The binder covered a patch of β-strands and neighbouring loops on PqqD, the peptide chaperone of pyrroloquinoline quinone biosynthesis, from Alphaproteobacteria. This surface mixed charged side chains with a few nonpolar ones and with stretches of accessible backbone. All structures and changes in binding described here were computed, not measured.

The target had this sequence: MTAQAPIGSDSKPRLPRGVRLKYDETRGEWLLLAPERVIKLDSIAVEILKRCDGNAGFDAIVDDLVAQFSAERGRVETDVRALLGELAAKRMVDL

The starting design was a helical minibinder of 65 residues: QSELARIFRRQIEIIFRLMSDEELEEWFREMLGPRLFRRYRRAIRERRGVEEIAEELARRWEAAQ

Predicted structure:
């Protein structure tokens, strides 16, 4: 069974080589820095990416966010999947 | 490739501003490899040589594609 339709529980997202999460104090914004691009992050994206340490599985990340923000799990799962899918396509996260 | 080198120049300027000395050395050692890192180590520590380093990164990025 593959994790194609959903990201599987054995997926452990992480930031690839050369990609870093950094706060830019000068501009007051969070950035995801890659060698060839930078993107601005909203607060939800920052919280998701803080948990992408290569150790936590997809479901664990979702469950932790649900618990911390008292959010509906289906919505959190959708948001996490959308962000990680977008960033994986840009090679800014490894799944 | 002047466009890719231009992109890397901007990225290096951001990286020089946001990363500590230790983070810079780790990042550039990884991205340039050990031989090129040794060549540019002083410039990186002094946050100089942006254009030359950007050209090296552009060449490595292009070769890895």
């Amino acid at each position: 069974m593959t994790a194609q339709a959903p990201i599987g529980s054995d997926s452990k997202p992480r930031l690839p080589r050369g990609v870093r999460l950094k706060y830019d104090e000068t501009r007051g914004e969070w950035l995801l820095l890659a060698p060839e691009r930078v993107i601005k992050l909203d607060s939800i994206a920052v919280e998701i990416l803080k948990r992408c340490d290569g150790n936590a599985g997809f479901d664990a990340i979702v469950d932790d966010l649900v618990a911390q923000f008292s959010a509906e799990r289906g919505r959190v799962e959708t948001d996490v999947r959308a962000l990680l899918g977008e960033l994986a396509a840009k090679r800014m996260v490894d799944l | 490739q002047s466009e890719l080198a231009r992109i890397f120049r901007r990225q290096i300027e951001i990286i020089f501003r946001l990363m500590s000395d230790e983070e810079l050395e780790e990042w550039f050692r990884e991205m340039l490899g050990p031989r090129l890192f040794r060549r540019y180590r002083r410039a990186i520590r002094e946050r100089r040589g942006v254009e030359e380093i950007a050209e090296e990164l552009a060449r490595r990025w292009e070769a890895a594609q």

At the outset, the binder's first helix lay against target residues Leu33 to Arg37 and reached across to Lys22 and Asp24. Its second helix met the target's Arg17, Gly18, Lys22 and Pro35, and its fourth touched Pro35 and Glu36. Each round made one swap in the baseline, meaning the best design up to that point, and was judged against it.

The first round put tryptophan in place of Phe8, in the binder's first helix. The variant showed much poorer predicted binding. Phe8 had rested against the target's Pro35 and Glu36, whereas the tryptophan variant could not be placed on the target with confidence. The larger double ring may have been too bulky to sit beside this loop, although no reliable structure was available to show it. Phenylalanine was retained.

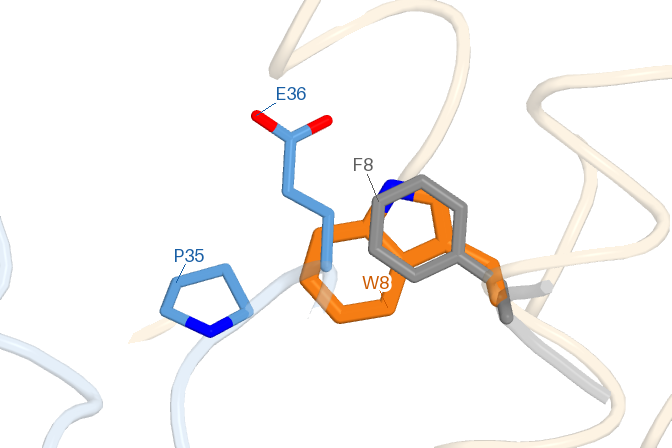
Tryptophan in place of Phe8 beside target Pro35 and Glu36, with the old side chain in gray, the new one in orange and the target's residues in blue. Throughout, dashed lines are the polar contacts of just the one model drawn; the text follows the consensus of the predictions, so the two can differ.

With asparagine in place of Gln11, one turn along the same helix, the binder's modelled hold on the target tightened. Glutamine had hydrogen-bonded to the backbone of target Ala34 and Arg37 while lying against Pro35, Glu36 and Arg37. Asparagine, which carries the same amide on a side chain one carbon shorter, bonded instead to the backbone of Pro35 and touched both Pro35 and Val38. The binder's terminal Gln65 also gained a hydrogen bond to target Arg91. The shorter reach appeared to suit the spacing between helix and loop, and this design became the baseline.

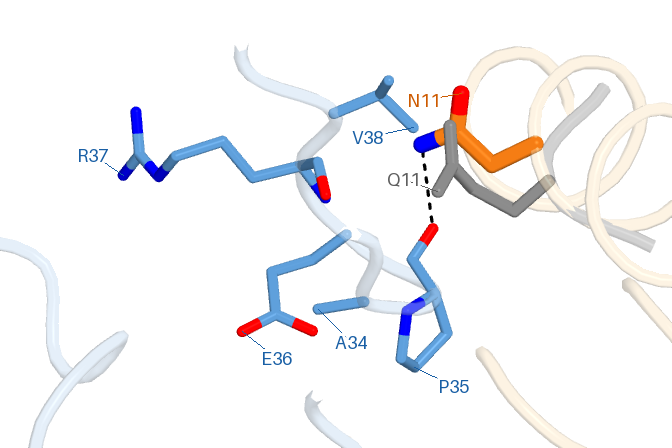
Asparagine in place of Gln11, with target residues Ala34 to Val38.

Once leucine stood in place of Glu23, in the second helix, the binder was expected to grip far more loosely than the baseline. Glu23 had formed a salt bridge with target Lys22, and no dependable bound arrangement emerged for the variant. Leucine offers neither a charge nor a side-chain hydrogen-bond acceptor to a lysine, so the loss of that pairing was a likely cause. The swap was discarded.

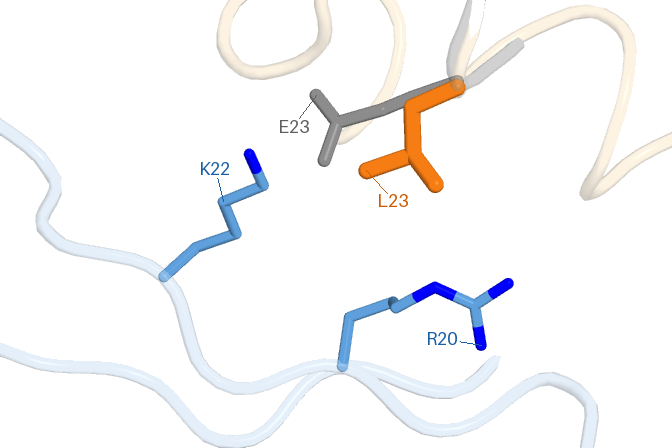
Leucine in place of Glu23, with the variant overlaid on the earlier design's pose near target Arg20 and Lys22.

A variant with tyrosine in place of the binder's Asn11 was set against the baseline, and its computed binding was markedly inferior. Asparagine had fitted against target Pro35 and Val38 while bonding to the loop's backbone. With tyrosine, the binder's position became uncertain. A long, rigid aromatic side chain probably could not reproduce the close fit of the small amide, and Asn11 stayed.

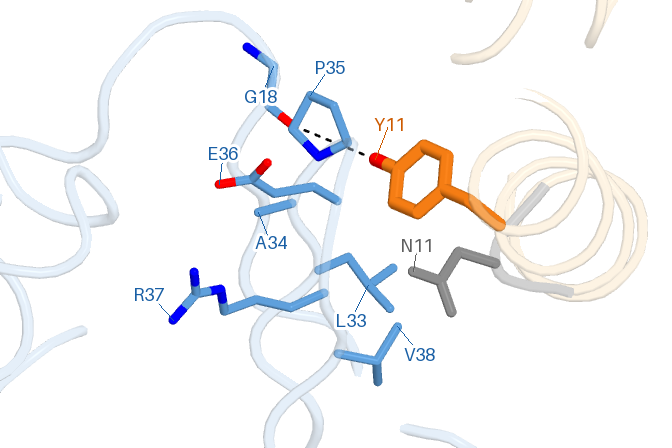
Tyrosine in place of Asn11, with target Gly18 and Leu33 to Val38.

The next round put methionine in place of the binder's Phe8, and this variant showed better predicted binding. Methionine lay against the same target residues as phenylalanine had, Pro35 and Glu36, so the contacts alone did not explain the gain. A slender, flexible nonpolar chain may have followed the contour of the loop more easily than a flat ring. Met8 joined Asn11 in the baseline.

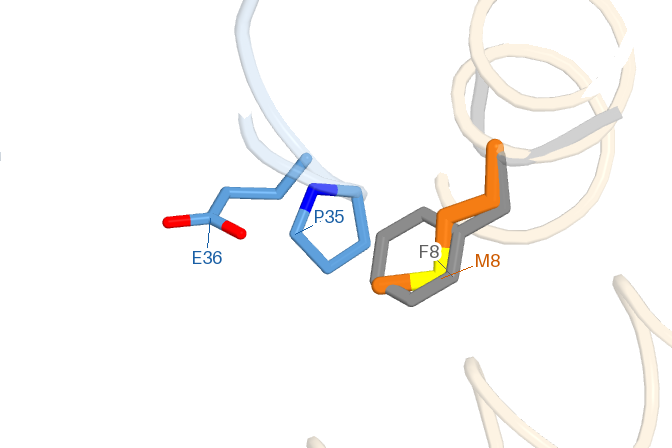
Methionine in place of Phe8, beside target Pro35 and Glu36.

With aspartate in place of Asn11, the binder's predicted hold loosened sharply. Aspartate has nearly the shape of asparagine, but it is negatively charged and its side chain cannot donate a hydrogen bond to a backbone carbonyl. It gave up target Pro35 for a salt bridge with Arg37 and a hydrogen bond to the backbone of Val38. Elsewhere, binder Ile15 reached target Leu33 and binder Glu26 paired with target Arg20. However, the binder's Ile7 and Met8 lost their contacts with the Pro35–Glu36 loop, and its Arg10 came close to the like charge of target Arg37. The new salt bridges apparently did not compensate for the disturbed fit, and the swap was dropped.

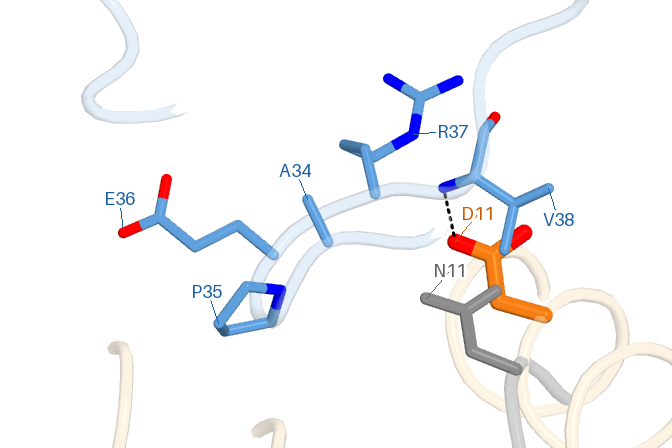
Aspartate in place of Asn11, with target residues Ala34 to Val38.

Once lysine was put in place of Asn11, the binder was predicted to grip much more loosely than the baseline. No trustworthy model of the complex was obtained, so nothing could be said about what replaced the contacts with target Pro35 and Val38. Lysine can donate hydrogen bonds, but its length and its positive charge near target Arg37 may both have counted against it. The baseline stood.

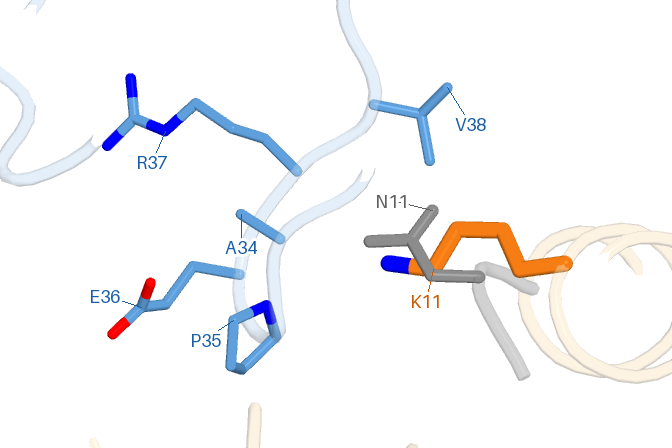
Lysine in place of Asn11, with target residues Ala34 to Val38.

When tyrosine in place of Trp27, in the binder's second helix, was compared with the baseline, its computed binding was superior. Tyrosine preserved the hydrogen bond to the backbone of target Gly18 and, like tryptophan, lay against Gly18, Arg20 and Pro35. The differences appeared in the binder's first helix, where Leu4 now met target Glu36, and Ile14 and Ile15 met target Leu33. The smaller ring may have done the same local job while letting that helix settle closer. Tyr27 was carried forward with Met8 and Asn11.

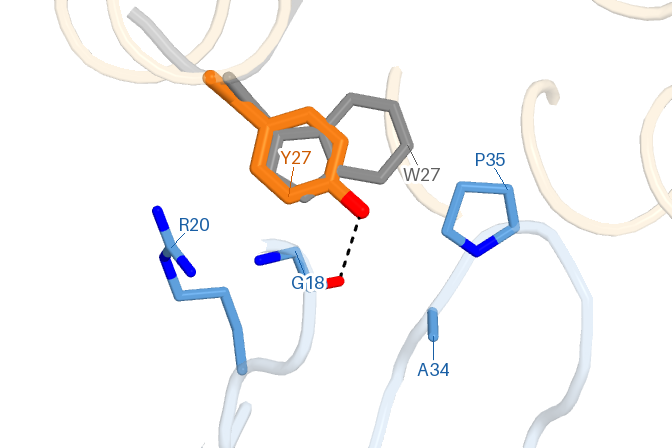
Tyrosine in place of Trp27, with target Gly18, Arg20, Ala34 and Pro35.

Tyrosine in place of the binder's Asn11 was then tried on this updated baseline, and the variant showed far poorer predicted binding. This time its contacts could be read: the ring lay along target Leu33, Ala34 and Pro35, and the hydrogen bond went to the backbone of Gly18 instead of Pro35. Binder Trp61 gained contact with Pro35, but Leu4 and Met8 parted from target Glu36, and Ile14 from target Leu33. Making room for the ring seemed to unsettle the first helix, and the swap was not kept.

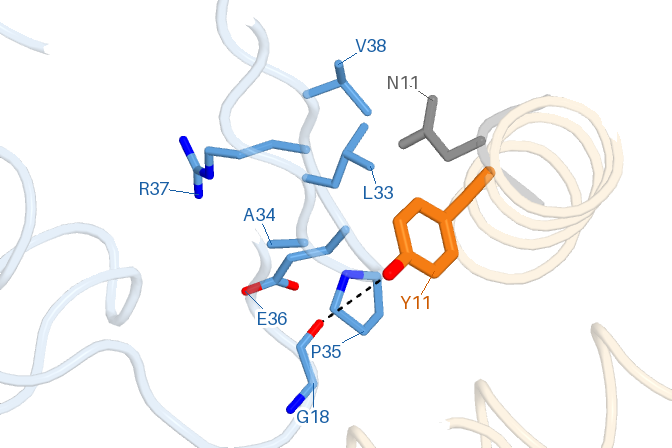
Tyrosine in place of Asn11, shown among target Gly18 and Leu33 to Val38.

With isoleucine in place of Glu23, the binder's modelled hold loosened greatly. Isoleucine only grazed target Lys22, where glutamate had made a salt bridge, and binder Leu4 lost contact with target Glu36. As with leucine, a hydrocarbon side chain appeared to be no substitute for the charge pair. Glu23 remained.

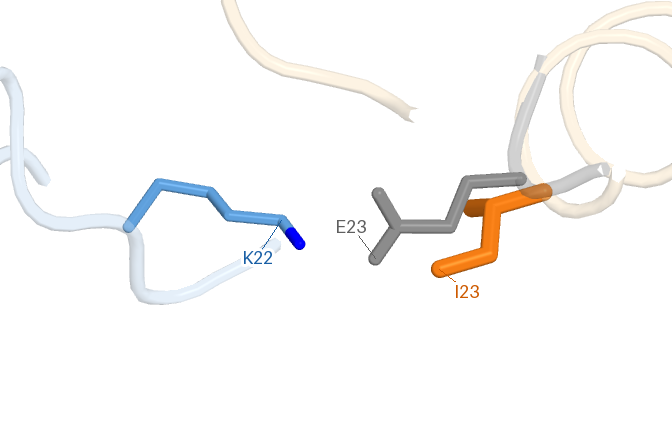
Isoleucine in place of Glu23, near target Lys22.

Once valine was in place of Leu18, at the end of the first helix, the binder was expected to grip about as tightly as the baseline. Leucine had touched target Asp24, and valine touched both Asp24 and Lys22. The binder's Arg17 came against target Thr26, while its Leu4 left target Glu36. Either nonpolar side chain seemed adequate beside these charged residues, and with no clear gain Leu18 was retained.

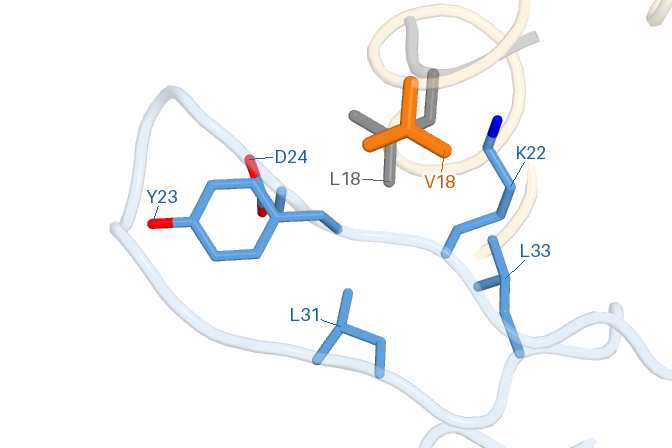
Valine in place of Leu18, with target Lys22, Tyr23, Asp24, Leu31 and Leu33.

A variant with leucine in place of the binder's Ile14 was set against the baseline, and its predicted binding was essentially indistinguishable. Leucine kept the contact with target Leu33 and added one with Val38. Binder Arg17 gained a hydrogen bond to target Thr26, and binder Leu4 again slipped off target Glu36. The added contacts brought no evident benefit, so the baseline was left as it was.

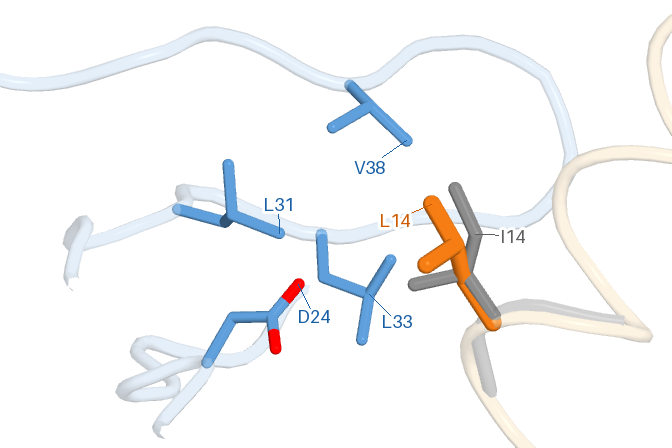
Leucine in place of Ile14, with target Asp24, Leu31, Leu33 and Val38.

Glutamine in place of Asn11 restored the binder's original residue, and the variant showed much poorer computed binding. Glutamine went back to bonding with the backbone of target Ala34 and Arg37, leaving Pro35 and Val38. Although binder Trp61 picked up Pro35, Met8 lost target Glu36, and Ile15 lost target Leu33 and Pro35. This supported the inference that the reach of the amide mattered, both for its own hydrogen bond and for the packing of its neighbours. Asn11 was kept.

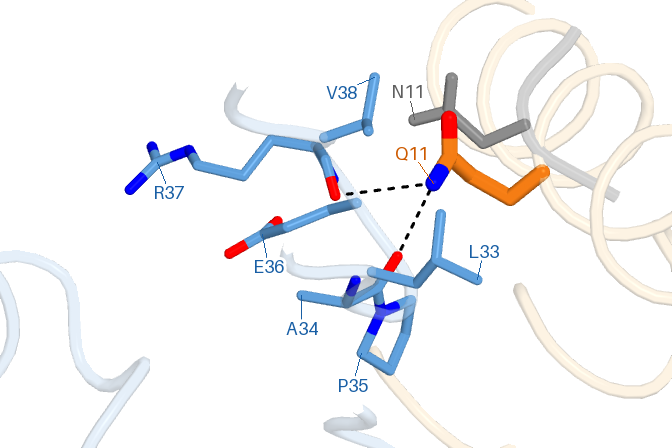
Glutamine in place of Asn11, with target residues Leu33 to Val38.

With lysine in place of Leu57, in the fourth helix, the binder's predicted hold slackened greatly. Leucine had rested on target Pro35, whereas lysine formed a salt bridge with Glu36. At the same time, binder Leu4 and Ile7 lost contact with Glu36, and binder Gln65 lost its hydrogen bond to target Arg91. The charge pair was probably a poor trade for nonpolar cover around the loop, and the swap was rejected.

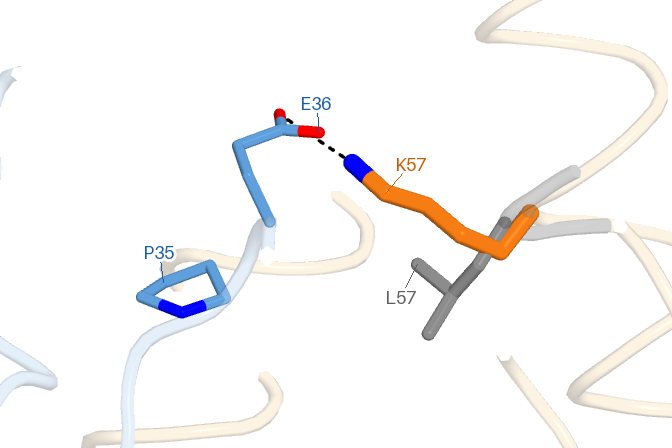
Lysine in place of Leu57, with the old binder overlaid on the new pose beside target Pro35 and Glu36.

Once asparagine was put in place of Met8, the binder was expected to grip more loosely than the baseline. Asparagine still touched target Pro35, but it exchanged packing against Glu36 for a hydrogen bond to that residue's backbone. Binder Trp61 also lost contact with Glu36. The short polar side chain presumably filled this space less well than methionine, which stayed.

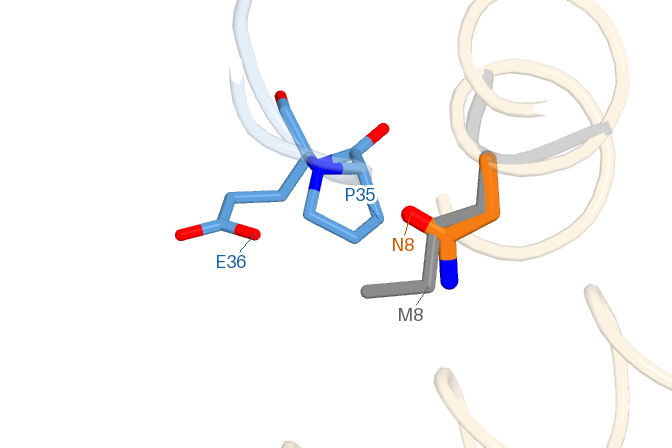
Asparagine in place of Met8, beside target Pro35 and Glu36.

Set against the baseline, a variant with valine in place of the binder's Ile14 was about equal in computed binding. Though one carbon smaller, valine still reached target Leu33, while binder Trp61 lost its contact with target Glu36. Isoleucine, leucine and valine had thus performed alike, suggesting that the exact shape of a branched nonpolar side chain mattered little here. Ile14 was retained.

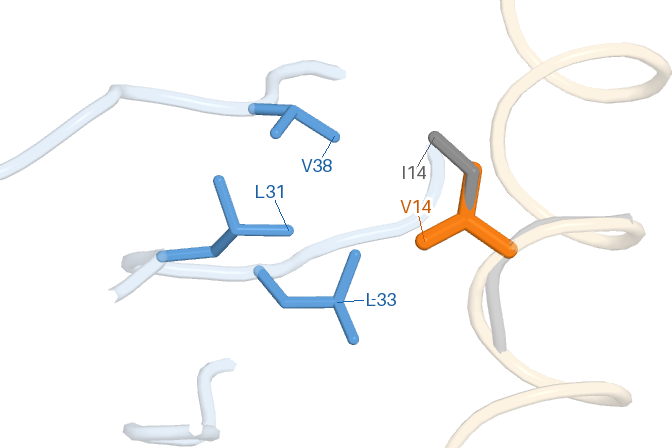
Valine in place of Ile14, with target Leu31, Leu33 and Val38.

Threonine in place of the binder's Glu23 gave a variant with far poorer predicted binding. The salt bridge to target Lys22 disappeared, and threonine made no lasting contact with the target. The binder's Leu4 and Ile7 also left target Glu36, and its Glu30 lost a backbone hydrogen bond with target Arg17. A short, neutral polar residue thus seemed unable to stand in for glutamate, whose reach and charge may have steadied the wider interface. The swap was set aside.

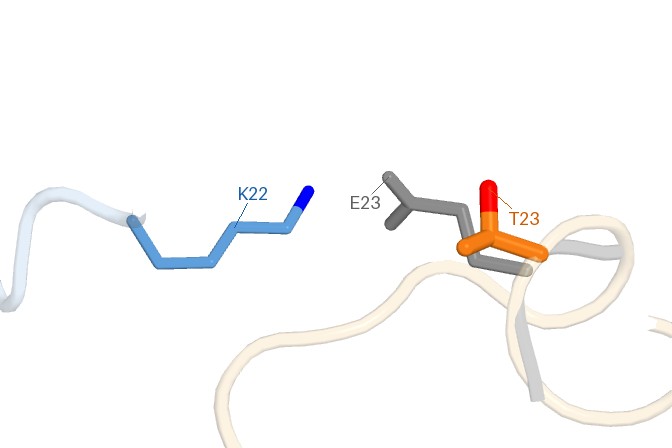
Threonine in place of Glu23, near target Lys22.

With threonine in place of Leu4, near the start of the first helix, the binder's modelled hold was essentially unchanged. Leucine had leaned on target Glu36, whereas threonine had no consistent partner on the target. That contact had come and gone in earlier rounds and probably contributed little by itself. The baseline kept Leu4.

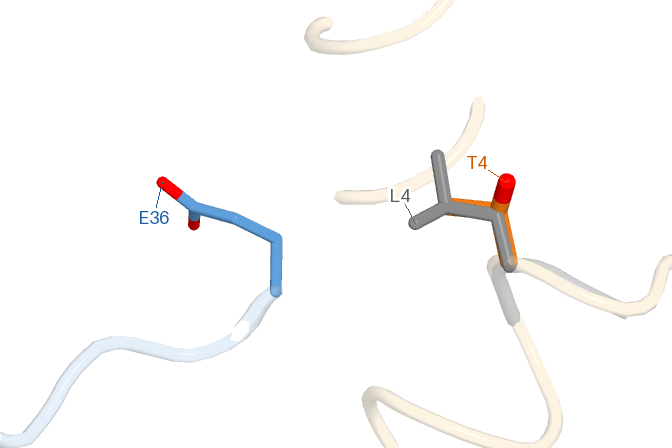
Threonine in place of Leu4, near target Glu36.

Once alanine stood in place of the binder's Arg17, the design was predicted to grip about as tightly as the baseline. Arginine had made a salt bridge with target Asp24 but had also sat near the positive charge of target Arg27. Alanine made no persistent contact, and binder Leu4 parted from target Glu36. The lost attraction and the relieved repulsion may have roughly cancelled, and the swap was not adopted.

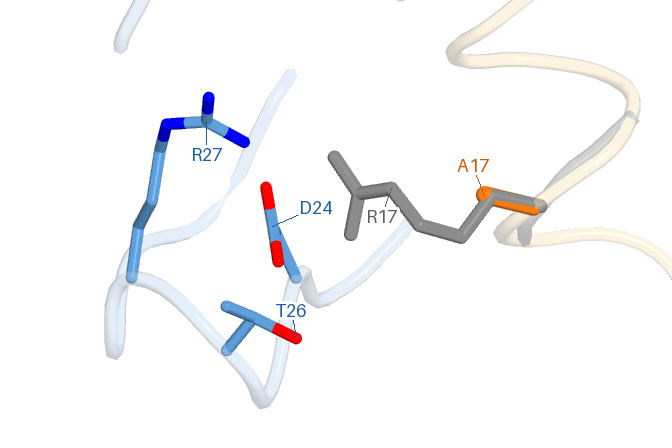
Alanine in place of binder Arg17, with target Asp24, Thr26 and Arg27.

The best design overall carried methionine in place of Phe8, asparagine in place of Gln11 and tyrosine in place of Trp27. Its predicted binding was far better than that of the starting design, and its interface was modelled with confidence.

Its sequence was: QSELARIMRRNIEIIFRLMSDEELEEYFREMLGPRLFRRYRRAIRERRGVEEIAEELARRWEAAQ

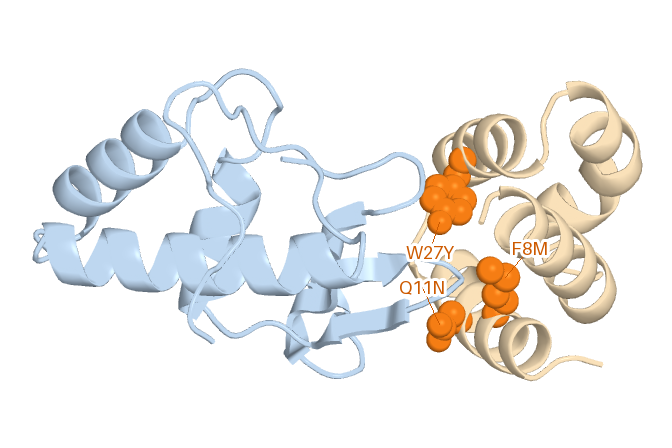
The whole final complex, with the target in pale blue, the binder in pale orange and the side chains that differ from the start as orange spheres.

Taken together, the predictions favored a binder that closely surrounded the target's Pro35–Glu36 loop. They preferred a flexible nonpolar methionine at binder position 8, the short neutral amide of asparagine at position 11 to bond with the backbone of Pro35, and leucine over lysine at position 57. On the second helix, they favored tyrosine at position 27, combining ring packing with a hydrogen bond to the backbone of target Gly18, and glutamate at position 23 opposite target Lys22. Binder positions 14 and 18 accepted the other branched nonpolar residues tried, and positions 4 and 17 could give up their contacts at little predicted cost. The changes to avoid, by these predictions, were tryptophan or a small polar residue at position 8, a longer or charged side chain at 11, loss of the acid at 23, and new salt bridges gained at the expense of packing around the loop.